# Reading a minibinder interface, replacement by replacement

The surface this binder covers is made of two short helices and their neighbouring loops, with aromatic and aliphatic side chains lying beside polar and charged ones. It belongs to a D-isomer specific 2-hydroxyacid dehydrogenase NAD-binding domain-containing protein from Eubacteriales.

Target sequence: MKKFFVPDISDKRIIYAKKELENSGFVSLNSESSADFILLGVNPDKEMLNYDVPVFAGNVSKKGVFDYTKNKAFAIKNAYLTAEAAIEEAIRNSDFSLVNAPILITGYGRIAKALHRYLSAFSSNITICARNAEQRALAQQNGAKVISFENLFKCYEYSFIFNTVPHPVFTARELVRISTDAVLIDLASFPGGVDKHFAKHFNINLIEARGLPAKFSAKTAGEIVADTVIMMIKEEGL

Starting minibinder, 81 residues: GIMEKVLKVLEKFGDFLTPEDKEEVVLAFESKKPKVELDNTLKKVNMEPEDKDEFREELQEVLLELMKQTVAREERGEPPN

In silico complex, binder last:
């Protein structure tokens, strides 16, 4: 399996993934004719999934389509790229330094763990808001203060807030208590974790930060896609 | 209404507040951006941390009620106050 076709290069990650595959000895074609596989981006339109050869795509579930975003190693590497980019957004959108800053992270999945690791280089004053006792125990052992979501509204002295939870956790009750000087970065999938209507009325500095690896580190993200596809080809015996 | 609740909070904490502090809180709730103005006013108030936390929380509850009323009026297509 050495020949591939990339039908859509609108995602910069896929431009770099194509280049990395070529550097690894694969041959890119200008059409699907004679292709051994197809490479697509993340969230492709359903009509782009109809090929007679293996299709590699991100965040899609269809028979005969290999989802490279489900690969565990990819998910970890992508979470670290997302965390890096989220920190860049926080720095660009605040007048405060991250050094010794009071930081809140909501959630404790892959992105939140990556954020915790990176932000610990700047501040020891990190609070993790997590759903269950296991997540809170792990965060605490990793050096954070911990709270449950029931107490989220009581924690309002943060300069930087990173949300990774993909459902509403910052409602009017929480938002009224967030300082207008603070930066609230919502990293969660649409519709996100923040009630935008109340955030606007409370003049919260809300940054909706989706698709960050493609925006800020497209070359590295593309190389990770290519490396993942190569590994999946080997594992599937293709 | 809302101003009656603001004045009640200011009375409860009156021993900690200057006349200027009380005036600024009232003006904040009457302003176009009450959250911003209240945050700025609270930075300047000279209280012990525990008392200041309670004062902030009580004013934030009144602000939350004000903003819920504002949102409800907007959803009905009514002009802002």
């Amino acid at each position: 399996m050495k020949k591939f076709f990339v039908p859509d290069i609108s995602d910069k990650r896929i431009i770099y993934a194509k280049k990395e595959l070529e550097n690894s000895g694969f041959v890119s074609l200008n059409s699907e004719s004679s292709a051994d596989f197809i490479l697509l981006g993340v969230n492709p339109d359903k009509e782009m999934l109809n090929y007679d050869v293996p299709v590699f795509a991100g965040n899609v579930s269809k028979k005969g389509v290999f989802d490279y975003t489900k690969n565990k190693a990819f998910a970890i590497k992508n979470a670290y790229l997302t965390a890096e980019a989220a920190i860049e957004e926080a720095i660009r959108n605040s007048d405060f330094s991250l050094v010794n800053a009071p930081i809140l992270i909501t959630g404790y999945g892959r992105i939140a763990k990556a954020l915790h690791r990176y932000l610990s280089a700047f501040s020891s004053n990190i609070t993790i808001c997590a759903r269950n006792a296991e997540q809170r125990a792990l965060a605490q052992q990793n050096g954070a203060k911990v709270i449950s979501f029931e107490n989220l509204f009581k924690c309002y002295e943060y300069s930087f807030i990173f949300n990774t939870v993909p459902h509403p956790v910052f409602t009017a009750r929480e938002l009224v208590r967030i300082s207008t000087d603070a930066v609230l970065i919502d990293l969660a999938s649409f519709p996100g974790g923040v009630d935008k209507h109340f955030a606007k009325h409370f003049n919260i500095n809300l940054i909706e930060a989706r698709g960050l690896p493609a925006k800020f580190s497209a070359k590295t993200a593309g190389e990770i896609v290519a490396d993942t596809v190569i590994m999946m080809i080997k594992e599937e015996g293709l | 209404g809302i101003m009656e609740k603001v004045l009640k909070v200011l009375e409860k904490f009156g021993d900690f507040l200057t006349p200027e502090d009380k005036e600024e809180v009232v003006l904040a709730f009457e302003s176009k951006k009450p959250k911003v103005e209240l945050d700025n006013t609270l930075k300047k108030v000279n209280m012990e941390p525990e008392d200041k936390d309670e004062f902030r929380e009580e004013l934030q509850e009144v602000l939350l009620e004000l903003m819920k009323q504002t949102v409800a009026r907007e959803e009905r297509g009514e002009p802002p106050n």

Every structure and outcome here is a computer prediction, not a measurement.

The binder meets the target mainly through helices 3 and 4. Each mutant is made from, and compared with, the working design, meaning the best so far. Replacements are always in the binder.

## 1. Position 35

In helix 3, K35 hydrogen bonds to the backbone of target V176 and I178 and rests against V176, T180 and F202. What does K to I at position 35 do?

The mutant is a poorer predicted binder. I35 still touches V176 and F202 but has no amine for the backbone bonds, which probably explains the loss. Binder D39 also loses its bonds to target T180, although binder E75 gains one to H197.

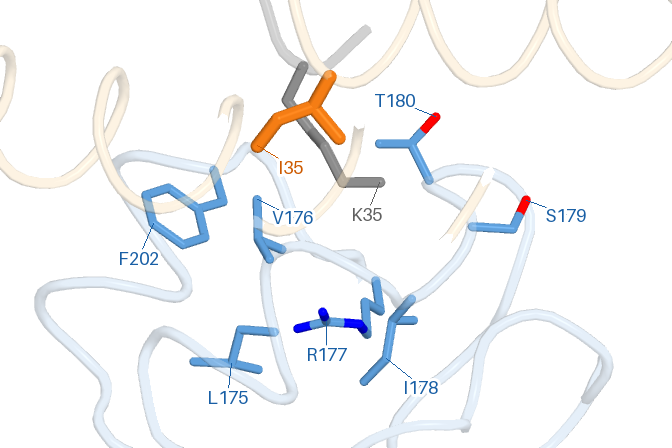
K to I at position 35 near target V176, I178, T180 and F202, with the old side chain gray, the new one orange and the target blue. These views use one predicted model apiece and draw its polar contacts as dashes; only those that persist from model to model count as bonds in the text.

## 2. Positions 33, 35 and 74

Binder K33, in a loop, touches target N203, and E74 in helix 4 hydrogen bonds to target H201. What follows from K to A at position 33, K to R at 35 and E to D at 74?

The set is predicted to be strongly deleterious, and no reliable bound arrangement emerges. Two replacements preserve charge but alter shape or reach, which may matter, though none can be blamed individually.

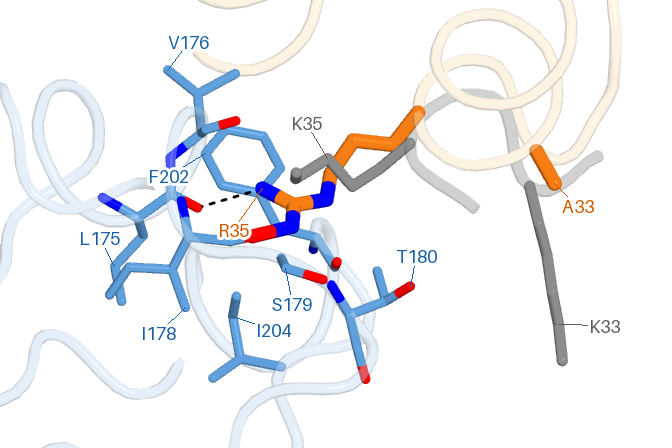
K to R at position 35 and K to A at 33, near target V176, I178, T180 and F202.

## 3. Position 67

M67 in helix 4 lies against target H201 and F202. How does M to I at position 67 fare?

It gives a better predicted binder, which becomes the working design. I67 keeps both contacts and adds F198. A compact, branched side chain probably fits this aromatic cluster more snugly than flexible methionine.

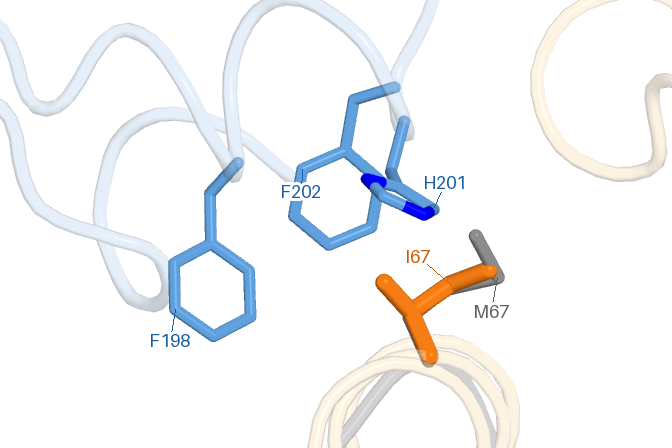
M to I at position 67, with target F198, H201 and F202.

## 4. Positions 40, 68 and 75

Binder K68 leans on target F198, while N40 and E75 have no lasting partner. What comes of N to K at position 40, K to L at 68 and E to A at 75?

The combination is predicted to be neutral and is not kept. L68 touches F198 as lysine did, and the other two still make no steady contact. Position 68 seems to contribute through its carbon chain.

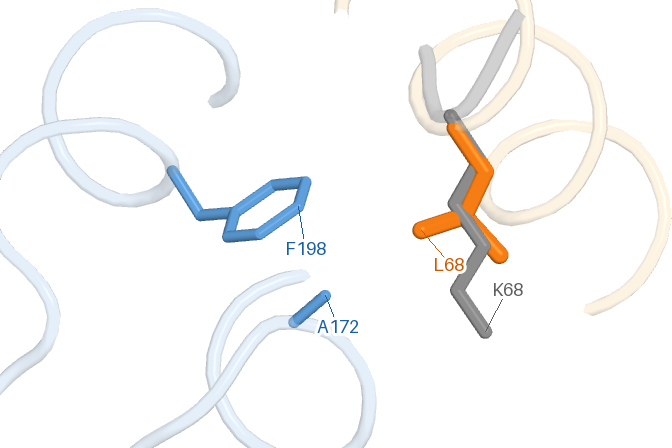
K to L at position 68, with target A172 and F198.

## 5. Positions 35, 36 and 39

Beside K35 and its backbone bonds, binder V36 touches target N203 and D39 hydrogen bonds to target T180. How does helix 3 respond to K to E at position 35, V to Y at 36 and D to Q at 39?

This is a much poorer predicted binder, with no dependable placement on the target. Glutamate cannot donate bonds to backbone carbonyls, but the bulky tyrosine or the lost aspartate could also be responsible.

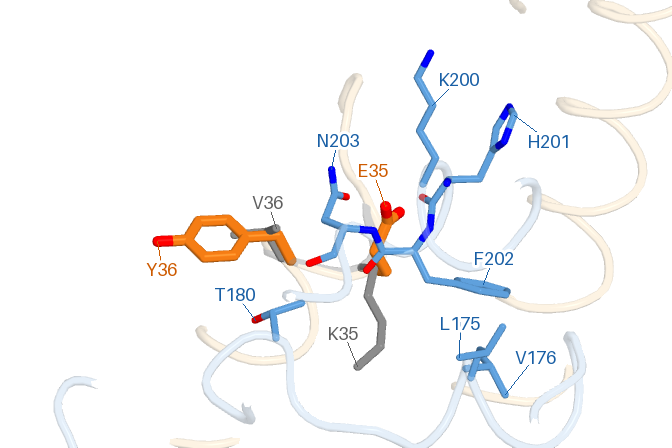
K to E at position 35 and V to Y at 36, overlaid on the working design near target V176, T180 and N203.

## 6. Positions 43, 53 and 67

Binder K43 forms a salt bridge with target D181, D53 grazes Y156, and I67 sits in the aromatic cluster. What happens with K to L at position 43, D to W at 53 and I to A at 67?

Together they are predicted to be highly deleterious. W53 settles against Y156, but the salt bridge disappears, A67 reaches only F202, and binder D39 lets go of T180. These losses apparently outweigh the gains at the rim.

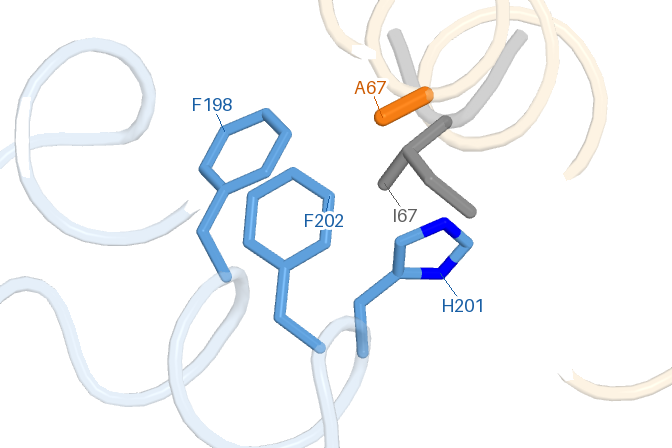
I to A at position 67, with target F198, H201 and F202.

## 7. Position 71

V71 in helix 4 touches target H197, F198 and H201. What is the effect of V to F at position 71?

The result is a far poorer predicted binder. F71 meets the same residues, yet binder L63 loses F202, K68 loses F198, and E74 loses its bond to H201. The large ring probably props the helix away from the surface.

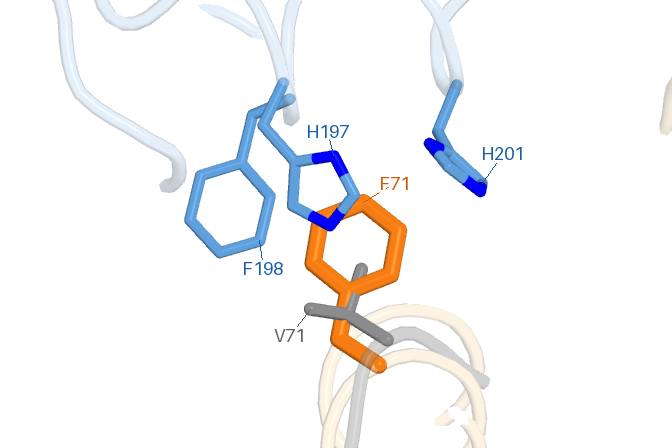
V to F at position 71, with target H197, F198 and H201.

## 8. Positions 37, 60 and 61

Binder Q60 rests on target R177, E61 forms a salt bridge with it, and E37 has no steady contact. What about E to K at position 37, Q to L at 60 and E to L at 61?

The trio is predicted to be beneficial, and all three enter the working design. L60 spans Y156, V176 and R177, while L61 only brushes R177 and K37 stays clear. Broader nonpolar packing at 60 is a plausible cause, but it is not tested alone.

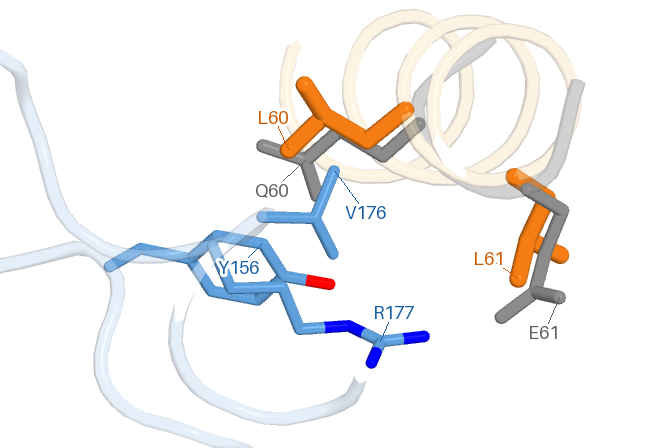
Q to L at position 60 and E to L at 61, with target Y156, V176 and R177.

## 9. Position 11

E11 in helix 1 has no steady target contact. Does reversing its charge, E to K at position 11, matter?

The replacement is predicted to be neutral, so the working design stands. K11 finds no partner either, presumably being too far from the interface.

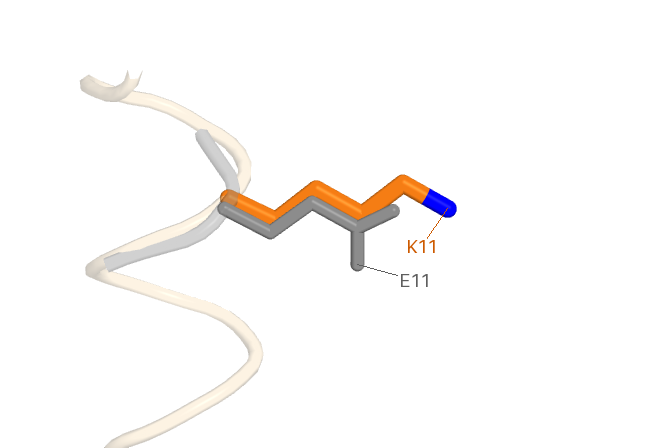
E to K at position 11, with no target residue near enough to draw.

## 10. Position 35

K35 now bonds to the backbone of target I178 and lies against V176, T180 and F202. How does K to Q at position 35 compare?

It makes a much poorer predicted binder. The binder docks differently, with Q35 against target F122. Glutamine can donate hydrogen bonds, so the original site seems to need lysine's reach or charge too.

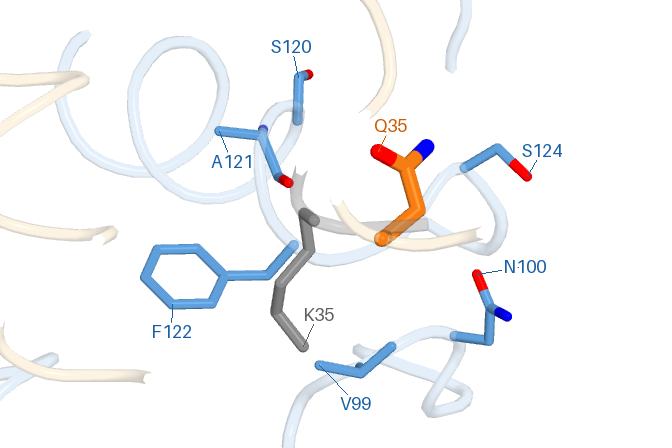
K to Q at position 35, with the binders superimposed near target S120, A121 and F122.

## 11. Positions 57, 68 and 74

In the working design, E57 hydrogen bonds to target Y156 and pairs with R177, K68 touches F198, and E74 bonds to H201. Where do E to D at position 57, K to L at 68 and E to H at 74 lead?

They are predicted to be deleterious. The shorter D57 keeps the salt bridge but misses Y156, H74 loses H201, and L68 stays on F198. Since L68 appeared in a neutral mutant, the lost hydrogen bonds are the likelier cause.

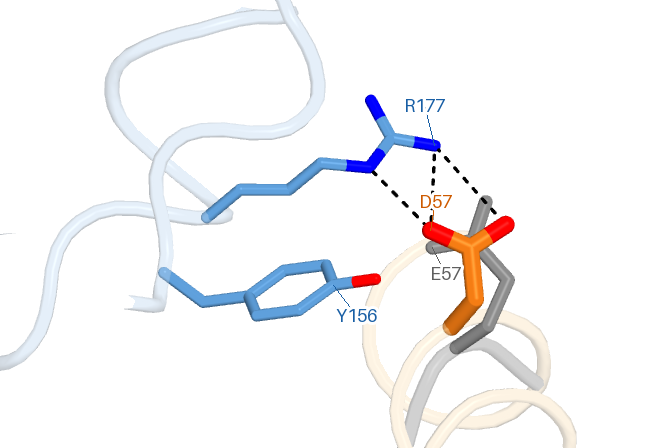
E to D at position 57, with target Y156 and R177.

## 12. Positions 8, 36 and 56

Binder V36 sits against target T180 and N203, R56 lies on Y156, and K8 has no steady contact. What do K to E at position 8, V to E at 36 and R to Y at 56 bring?

A far poorer predicted binder results. E36 hardly reaches its neighbours, while Y56 keeps Y156 and E8 remains away from the target. Putting a charge in valine's place may be the problem, though the mutant does not isolate it.

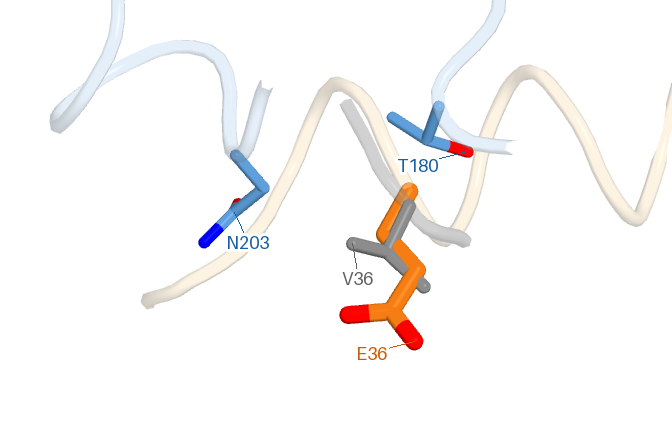
V to E at position 36, with target T180 and N203.

## 13. Positions 39, 43 and 56

Binder D39 bonds to target T180, including its backbone, K43 pairs with D181, and R56 touches Y156. What happens with D to N at position 39, K to R at 43 and R to Y at 56?

These are predicted to be strongly deleterious. R43 keeps the salt bridge, but N39 only skims T180, Y56 leaves Y156, and the contacts of binder K35 shift. An amide may hold T180 less well than a carboxylate, although Y56 is also suspect.

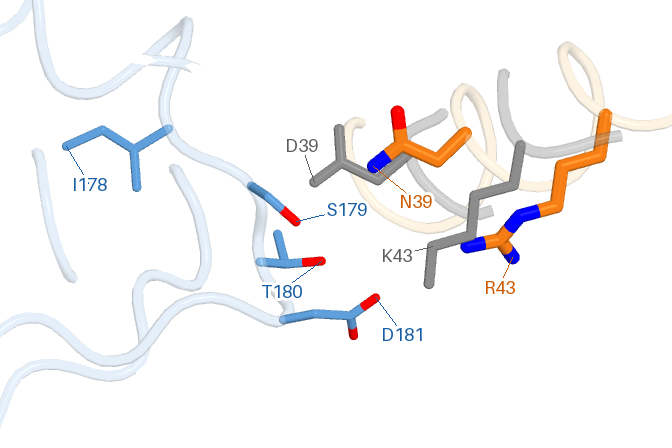
D to N at position 39 and K to R at 43, with target S179, T180 and D181.

## 14. Positions 35, 56 and 75

Binder K35 bonds to target I178, R56 lies on Y156, and E75 grazes H197. How do K to T at position 35, R to W at 56 and E to T at 75 fare?

The mutant is a much poorer predicted binder and has no convincing docked position. Threonine is probably too short to stand in for lysine, but the other replacements may contribute.

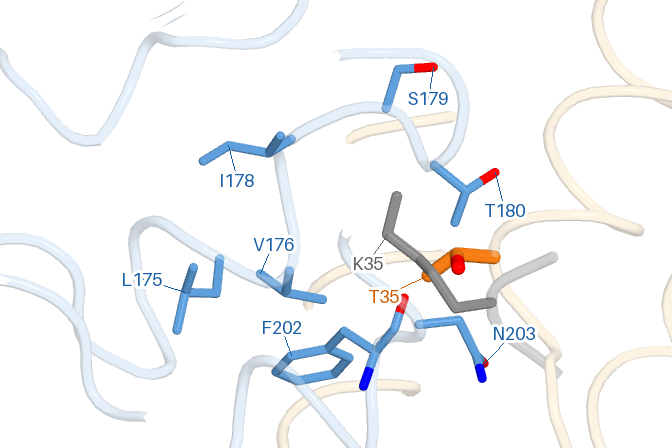
K to T at position 35, overlaid on the working design near target V176, I178 and T180.

## 15. Positions 63, 67 and 74

Binder L63 touches target V176 and F202, I67 meets F198, H201 and F202, and E74 bonds to H201. What comes of L to F at position 63, I to F at 67 and E to R at 74?

The set is predicted to be highly deleterious. Both rings keep the old partners, but R74 loses H201, binder L64 loses A172, and K68 and V71 lose F198. The extra bulk may wedge helix 4 outward.

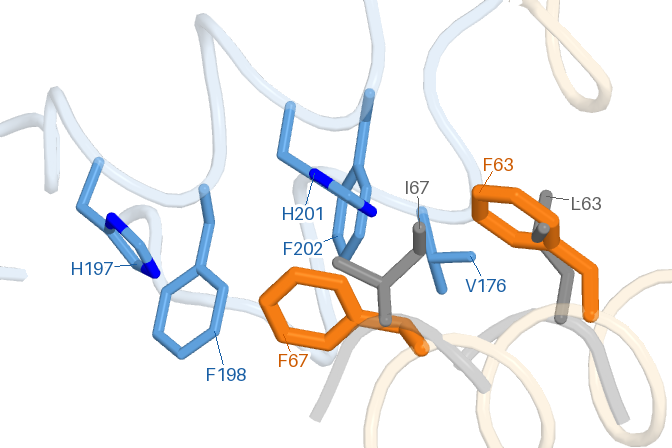
I to F at position 67 and L to F at 63, with target V176, F198, H201 and F202.

## 16. Position 67

With I67 lying against target F198, H201 and F202, what does I to E at position 67 do?

It yields a far poorer predicted binder. E67 retains only F202, which binder L63 loses, and binder D53 comes close to the like-charged target E157. Burying a carboxylate among these rings is probably costly.

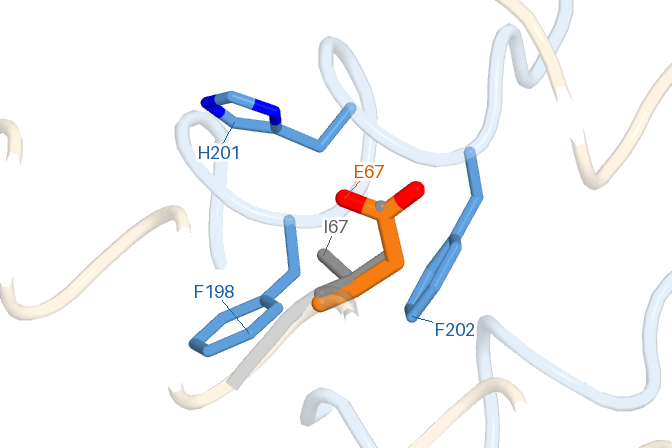
I to E at position 67, with target F198, H201 and F202.

## 17. Positions 35, 64 and 74

Binder L64 covers target A172 and V176, while K35 and E74 bond to I178 and H201. What follows from K to Q at position 35, L to V at 64 and E to D at 74?

The combination is predicted to be strongly deleterious, leaving no trustworthy complex. Q35 alone causes a large predicted loss, so this says little about the other two.

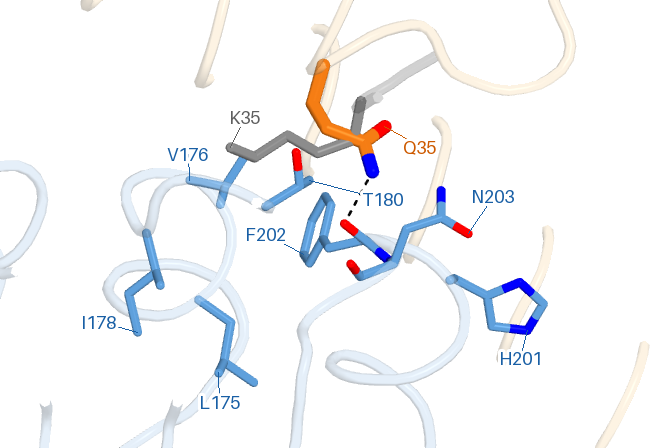
K to Q at position 35, with target V176, I178, T180 and F202.

## What this target wants

The best design overall is mutant 8, a far better predicted binder than the start, with a confidently modelled interface. It carries E to K at position 37, Q to L at 60, E to L at 61 and M to I at 67.

Final sequence: GIMEKVLKVLEKFGDFLTPEDKEEVVLAFESKKPKVKLDNTLKKVNMEPEDKDEFREELLLVLLELIKQTVAREERGEPPN

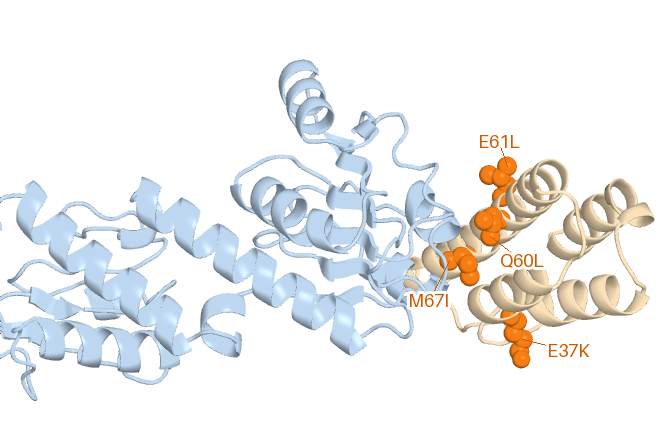
The final complex, with the target pale blue, the binder pale orange and the replaced side chains as orange spheres.

On binder helix 4, the predictions favor modest aliphatic side chains: L60, L63 and L64 around target V176, and I67 and V71 against F198 and H201, with I67 also reaching F202. They disfavor a negative charge at 67 and a large ring at 71.

On helix 3, they favor lysine at 35, whose amine reaches the target backbone while its chain lies on V176 and F202. Every mutant that replaces it is a poorer predicted binder.

Evidence from combined replacements, which is less certain, favors keeping binder V36 and D39 at target T180, a positive charge at 43 for D181, R56 on Y156, E57 between Y156 and R177, and E74 at H201. Position 11 appears tolerant, as do 40, 68 and 75 when changed together. Above all, the predictions favor a close nonpolar fit without added bulk or broken hydrogen bonds.